Client: The target is an Archease domain-containing protein, with this sequence: MKKYEIVDGITSDVMFRAYGKTFEELIENSGEAMFSIVCDMEKVEDKEVLIVDVEGEDEKDLIHTWLSKLLTVIDTENMFFSKFKVLELDTDGEFRARVECHGEDVRSELILTIAKAVTYYKYSVERMKEPEEGWVATVVLDI

The starting minibinder is: QHILFVRIRADHTEEQVREKLRQSPSFRRVRAENAGDPEYIREVEESFMRSFRLYRAREAAQQ

In silico complex, binder last:
């Protein structure tokens, strides 16, 4: 009888794309995209707000830092979020955002996927001109 | 490195929000890392309070 076996070839990644007509909407929608994967976002109640500051070196770095900070916040604040609203955005010289994150304390029935990290694998943030002007972020989560 | 997160609600008073900010681990880190620049620390606090007022105003307009 074999005592154990190493199982090969399992990849634990999820990719999403988030879109926004403005960069503020991209920040908001990327947060929603990630939380739709990590929790049952439709059942997350809008009970409390966490105001989150983030900064980055450019638009691309700002989105990555934003999403990475949100994963950290789940661990440190024990909250899930269902709605995000940008209060302040600066993209002139420095890249800073202040965001309302609306949600509640984690309840076990809300938990879906544990995301370990926001990776840089295939990570992109780009301006779009077609079909209309806007932004798109492509993000891979390590699950 | 100046990353703030503070749990608040629209029905909190400004005094309550200021106290929550001052007790938060994130703001305590800002104070510790910038101990030699009290004007910067004050600016961070007042900037946060302005954001709370914007949040509260938006919540009131939606009701």
């Amino acid at each position: 009888m074999k005592k154990y076996e190493i199982v090969d070839g399992i990849t634990s990644d999820v990719m999403f794309r988030a879109y926004g007509k403005t960069f503020e909407e991209l920040i908001e929608n990327s947060g929603e995209a990630m939380f739709s994967i990590v929790c049952d976002m439709e059942k997350v109640e809008d009970k409390e707000v966490l105001i989150v500051d983030v900064e980055g070196e450019d638009e691309k770095d700002l989105i990555h830092t934003w999403l990475s900070k949100l994963l950290t916040v789940i661990d440190t604040e024990n909250m899930f979020f269902s709605k995000f609203k940008v209060l302040e955005l600066d993209t002139d010289g420095e890249f800073r955002a202040r965001v309302e994150c609306h949600g509640e304390d984690v309840r076990s029935e809300l938990i879906l996927t544990i995301a370990k990290a926001v990776t840089y694998y295939k990570y992109s943030v780009e301006r779009m001109k077609e079909p209309e002007e806007g932004w798109v972020a492509t993000v891979v989560l390590d699950i | 490195q100046h990353i703030l997160f503070v749990r608040i609600r629209a029905d909190h008073t400004e005094e309550q929000v200021r106290e929550k900010l001052r007790q938060s681990p994130s703001f305590r880190r800002v104070r510790a890392e910038n101990a030699g620049d009290p004007e910067y620390i004050r600016e961070v606090e007042e900037s946060f309070m302005r954001s709370f007022r914007l949040y509260r105003a938006r919540e009131a307009a939606q009701q």

Consultant: All the structures and outcomes here are computed, so every effect on binding is a prediction rather than a measurement.

Client: What does I8V do in the binder?

Consultant: It scores about level with the starting design, which remains the running best. Binder I8, in a loop near the N-terminus, makes a backbone hydrogen bond with target V49 and rests against target I51. Valine keeps both and also touches V49, so the shorter side chain seems adequate in this setting.

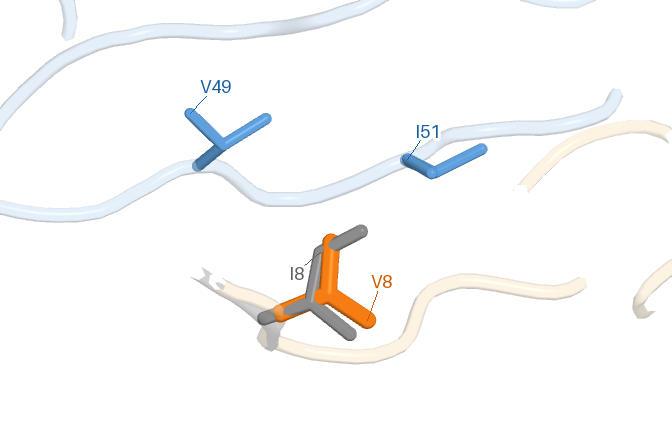
Close-up of I8V by target V49 and I51, with the old side chain gray, the new one orange and target residues blue. Throughout, dashed lines are the polar contacts of just the one model drawn; the discussion ignores those that don't recur across predictions.

Client: And S47P, in the binder's third helix?

Consultant: This candidate scores below the starting design and is set aside. Serine hydrogen-bonds to target R98 through both side chain and backbone, whereas the proline version cannot be placed reliably on the target. Proline lacks the hydroxyl and can distort a helix, either of which might be responsible.

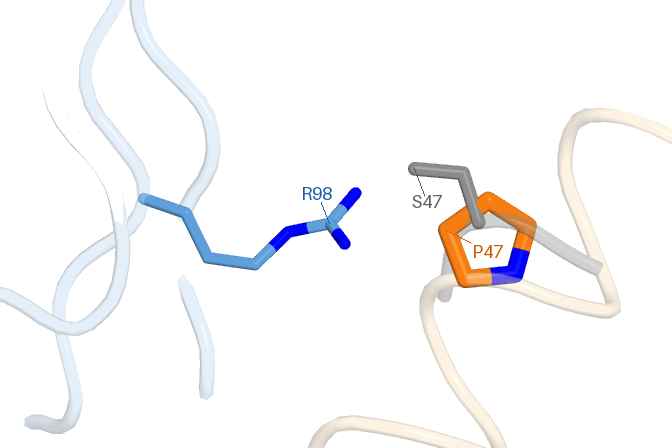
Close-up of S47P by target R98.

Client: What about F5L, back in the N-terminal loop?

Consultant: It scores far above the starting design and becomes the running best. The phenylalanine lies against target L50, V52, K69 and E77, while leucine reaches only L50 and E77. Nearby, binder I3 moves from target K69 to E55, and binder I8 gains contact with target V49. My inference is that a smaller, nonaromatic side chain lets the loop settle better.

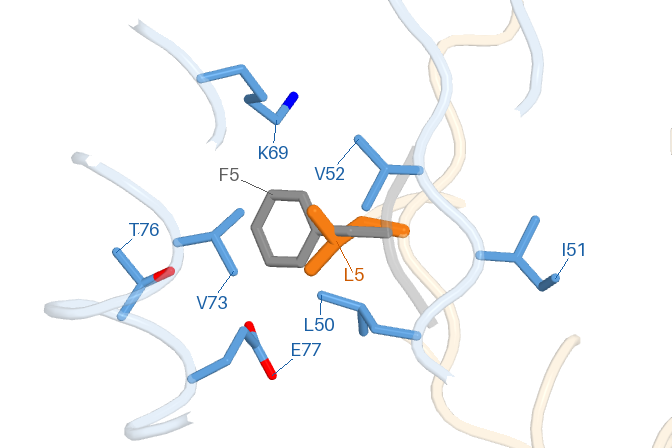
Close-up of F5L among target L50, V52, K69 and E77.

Client: With L5 in place, how does R7E fare?

Consultant: It scores far below the running best. The binder's loop residue R7 forms salt bridges with target E48 and D105, hydrogen-bonds to the backbone of E77 and leans on M79. With glutamate, no trustworthy bound arrangement emerges. A negative charge is probably repelled by the acidic patch that arginine complements.

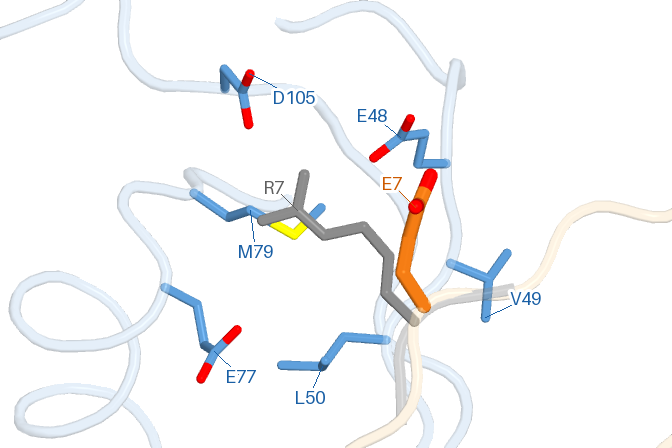
Close-up of R7E, laid onto the earlier design's pose, by target E48, E77, M79 and D105.

Client: What happens with I3Q in the same loop?

Consultant: That scores above the running best and is carried forward. Isoleucine sits against target D53 and E55, an acidic setting for a hydrocarbon side chain. Glutamine keeps the E55 contact and adds a hydrogen bond to target K69, so a neutral polar group appears to suit this spot.

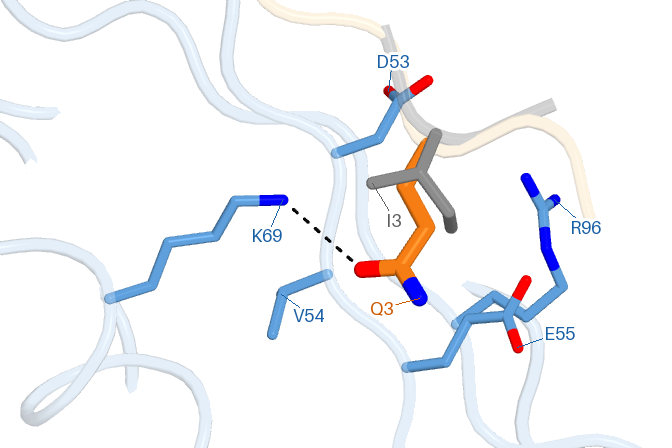
Close-up of I3Q near target D53, E55 and K69.

Client: Suppose we add S47D to those two mutations.

Consultant: The candidate scores far above the running best and replaces it. By now binder S47 only grazes target R98, and aspartate turns that into a salt bridge, a plausible source of the gain. Binder Q3 also rearranges, leaving target E55 and K69 to lie against V52 and hydrogen-bond to the backbone of I51 and D53, while binder L4 loses its backbone pairing with D53.

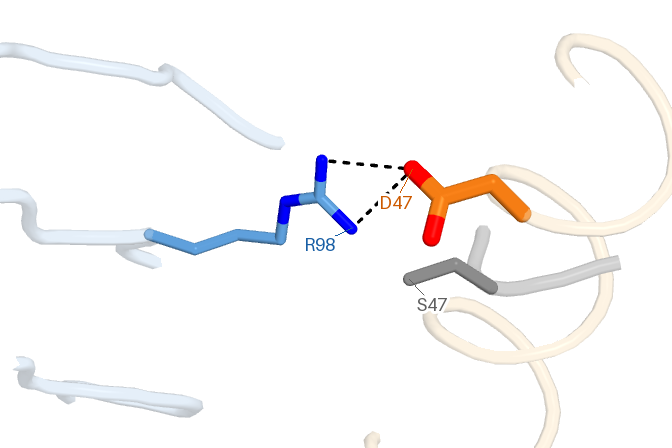
Close-up of S47D by target R98.

Client: How about L54K, further along the third helix?

Consultant: It scores below the running best. Leucine only brushes target L87 and E88, whereas lysine lies against L87 and hydrogen-bonds to its backbone. Meanwhile, binder Q3 returns to its earlier partners, target E55 and K69. The added local contacts bring no benefit and do not themselves explain the drop.

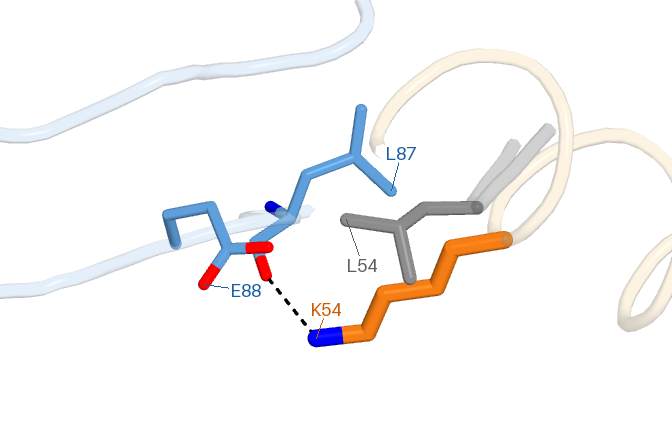
Close-up of L54K by target L87 and E88.

Client: Does Y40F, also in that helix, change anything?

Consultant: It scores about the same, so the running best keeps Y40. Neither tyrosine nor phenylalanine makes lasting contact with the target, which fits the hydroxyl being dispensable.

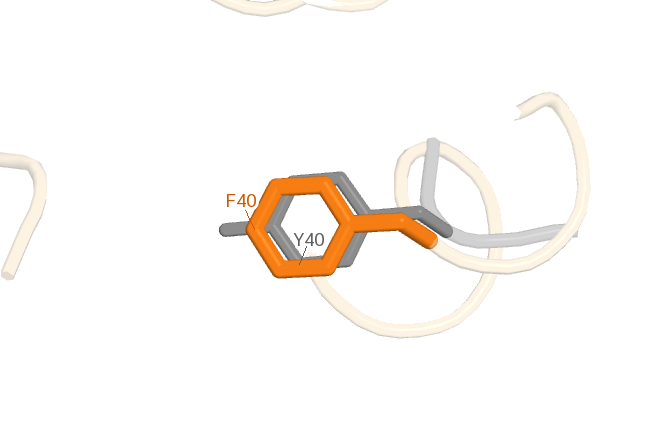
Close-up of Y40F, with no target residue near enough to be drawn.

Client: What does I8V do now that the binder carries Q3, L5 and D47?

Consultant: This time it scores below the running best. Both side chains touch target V49 and I51, and the backbone bond to V49 survives, so local contacts offer no clear reason. Binder Q3 does lose its bonds to the target backbone. A mutation that is neutral in one design can carry a cost in another.

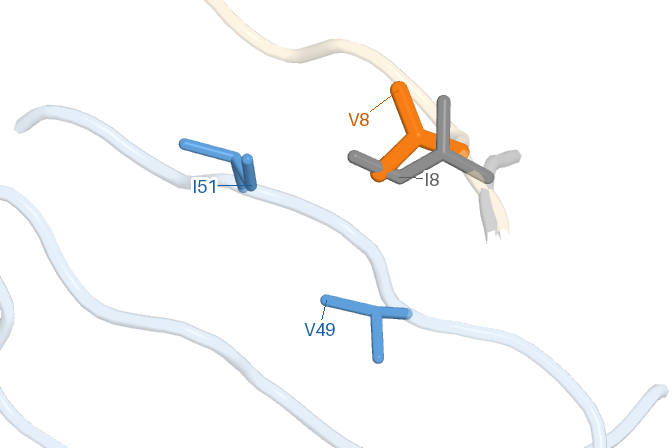
Close-up of I8V by target V49 and I51.

Client: And Q3I, restoring the original residue?

Consultant: It scores far below the running best. Isoleucine rests against target D53, V54 and E55 but cannot reproduce glutamine's hydrogen bonds to the backbone of I51 and D53. Binder R7 also loses contact with target L50, and binder I8 with target V49. Glutamine's amide seems to help position the whole loop.

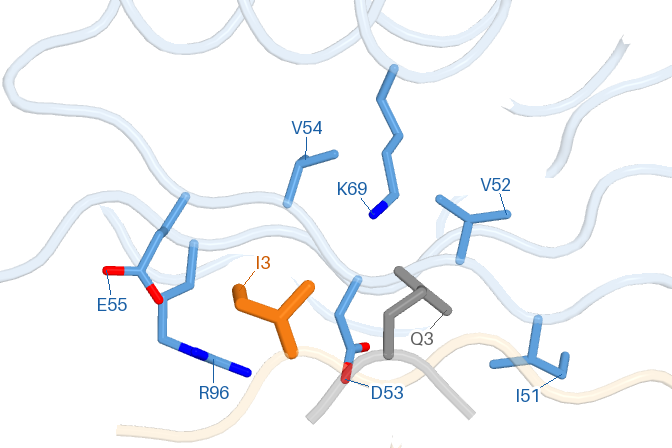
Close-up of Q3I along target I51, V52, D53, V54 and E55.

Client: What about Q3L?

Consultant: Leucine scores below the running best too, though by less than isoleucine. It meets the same target residues, D53, V54 and E55, and likewise lacks the amide's hydrogen bonds. Binder H2 gains hydrogen bonds to target R96, which may soften the loss.

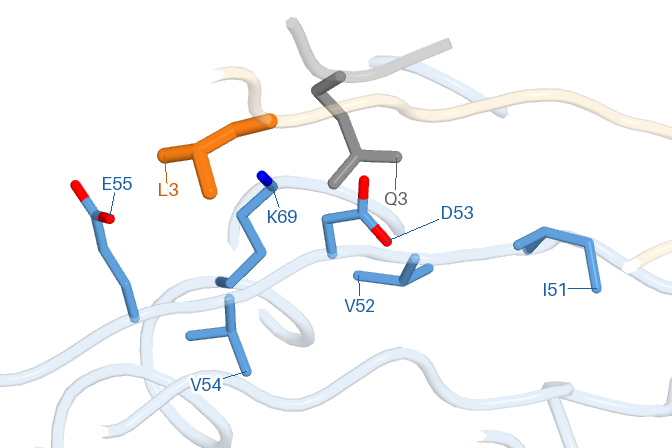
Close-up of Q3L along target I51, D53, V54 and E55.

Client: In the third helix, what is the effect of S51W?

Consultant: The candidate scores far below the running best. Binder S51 hydrogen-bonds to target R98, the residue that also pairs with binder D47. With tryptophan, the prediction finds no dependable placement for the binder. The large ring probably crowds the space between helix and target, besides removing the hydroxyl.

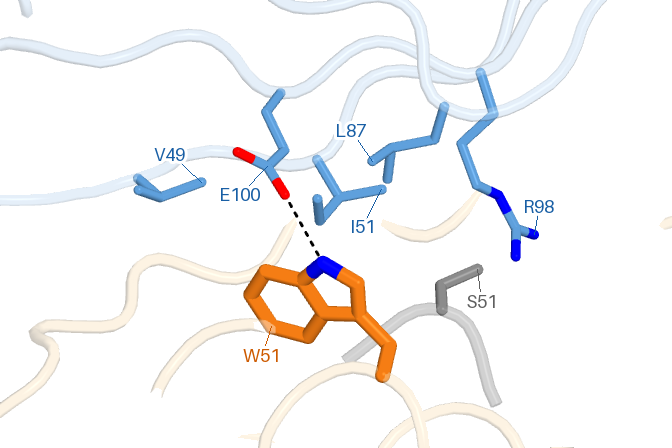
Close-up of S51W near target I51, L87, R98 and E100.

Client: How does L5Y compare?

Consultant: Tyrosine scores far below leucine. In the running best, binder L5 touches only target E77. Tyrosine also reaches L50, V52 and K69, just as the original phenylalanine does, and binder Q3 loses its bonds to the target backbone. Both aromatic residues touch more and fare worse, suggesting that a ring here holds the loop in a less favorable position.

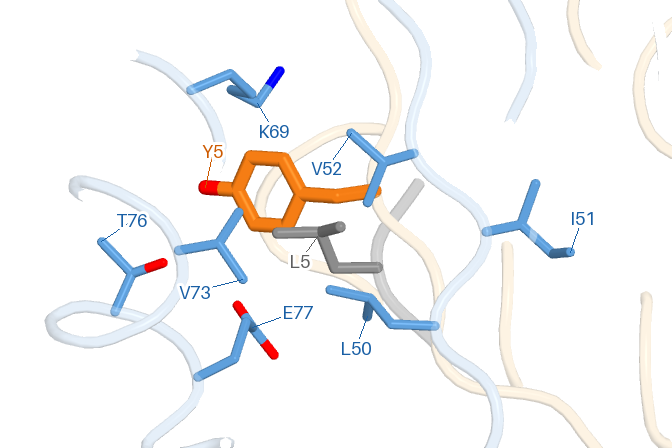
Close-up of L5Y among target L50, V52, K69 and E77.

Client: What comes of R7F?

Consultant: It scores below the running best. Phenylalanine preserves arginine's contacts with target E48, L50 and M79 and lies against E77. It gives up the salt bridges to E48 and D105 and the hydrogen bond to the E77 backbone, so covering this surface apparently cannot replace matching its charge.

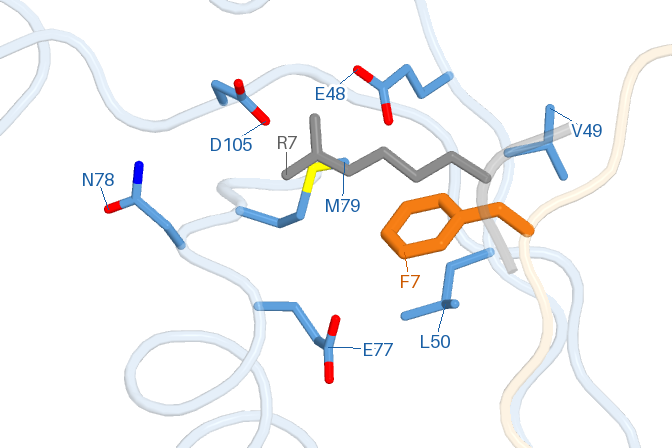
Close-up of R7F by target E48, L50, E77, M79 and D105.

Client: And R7I?

Consultant: That one scores far below the running best. Isoleucine also touches target E48, L50 and M79 and forfeits the same polar bonds. Unlike phenylalanine, it misses E77, which may account for the larger drop.

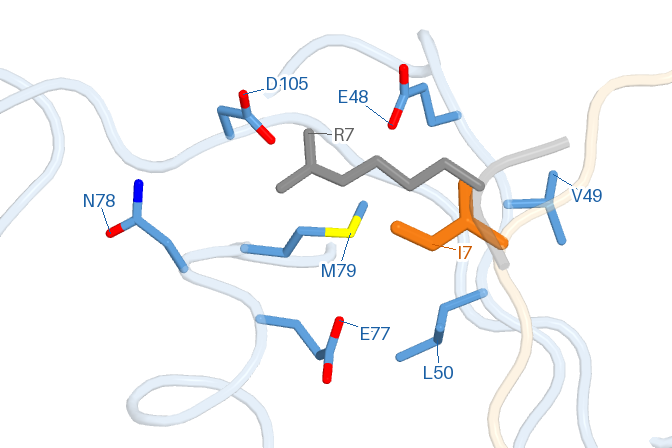
Close-up of R7I by target E48, L50, E77, M79 and D105.

Client: What does Q3E give?

Consultant: It scores below the running best. Glutamate forms a salt bridge with target K69 and a hydrogen bond to the backbone of target E55, but it sits close to E55's own negative charge. It also loses glutamine's bonds to the I51 and D53 backbone. The similar shape is seemingly insufficient without a neutral group that can donate hydrogen bonds.

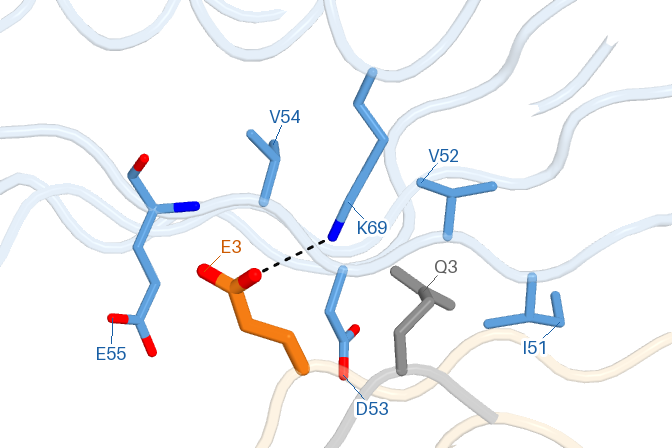
Close-up of Q3E near target I51, D53, E55 and K69.

Client: How does Y55G, in the third helix, turn out?

Consultant: Glycine scores below the running best. Binder Y55 spreads across target V49, L87 and E100, whereas glycine makes only glancing contact with L87, and the binder shifts on the target. Losing the ring probably removes a support for the helix, and glycine's flexibility may add to that.

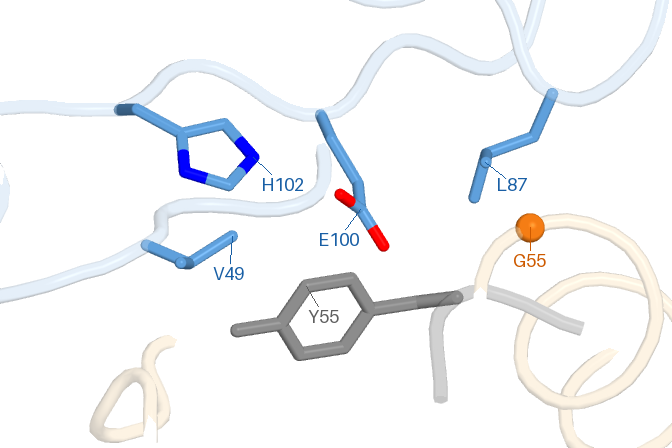
Close-up of Y55G by target V49, L87 and E100.

Client: And Y55H?

Consultant: This candidate scores far below the running best. Histidine keeps contact with target L87 and E100, hydrogen-bonds to E100 and reaches K85, but it loses V49. Both replacements lose that hydrophobic contact, which suggests it matters. The contacts do not explain why histidine fares worse than glycine.

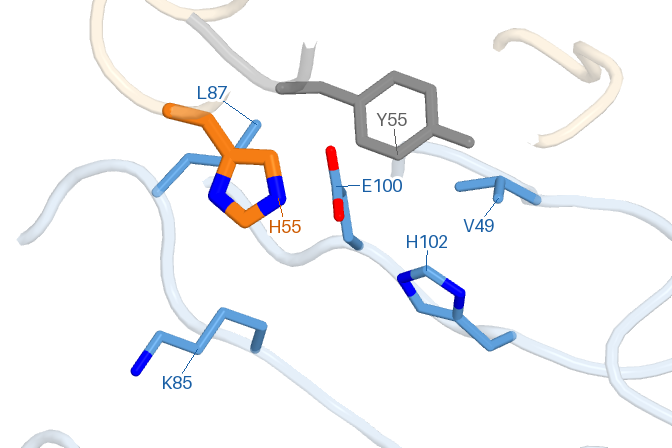
Close-up of Y55H by target V49, K85, L87 and E100.

Client: Which design is best overall?

Consultant: The one carrying F5L, I3Q and S47D. It scores far above the starting design, and its interface is predicted with confidence. Its sequence is: QHQLLVRIRADHTEEQVREKLRQSPSFRRVRAENAGDPEYIREVEEDFMRSFRLYRAREAAQQ

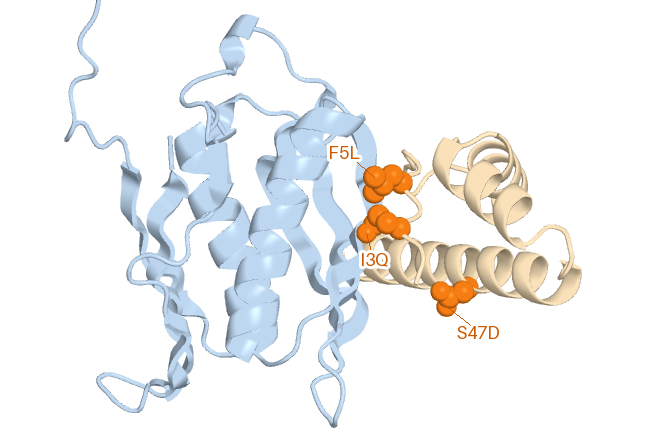
The final complex, with the target pale blue, the binder pale orange and side chains that differ from the start as orange spheres.

Client: So what does this target want from a binder?

Consultant: The predictions favor a loop running along the target strand around V49 to D53, together with a helix against target L87, R98 and E100. In the binder's loop, they favor a neutral amide at position 3 for hydrogen bonding, and leucine over an aromatic ring at 5. Position 7 does best with arginine, facing target E48 and D105. Isoleucine is the safer choice at 8, where the backbone pairs with target V49.

In the binder's helix, they favor aspartate at 47 and a small polar serine at 51, both engaging target R98, and tyrosine at 55 to span target V49 and L87. Binder R50 and R58 also form salt bridges with target E88 and E100, respectively, though no candidate tests them.

The predictions argue against hydrophobic or acidic replacements at binder positions 3 and 7, proline at 47, tryptophan at 51, lysine at 54, and glycine or histidine at 55. Extra contacts alone are a poor guide here, since matching the target's charges and hydrogen-bonding groups without crowding appears to count for more.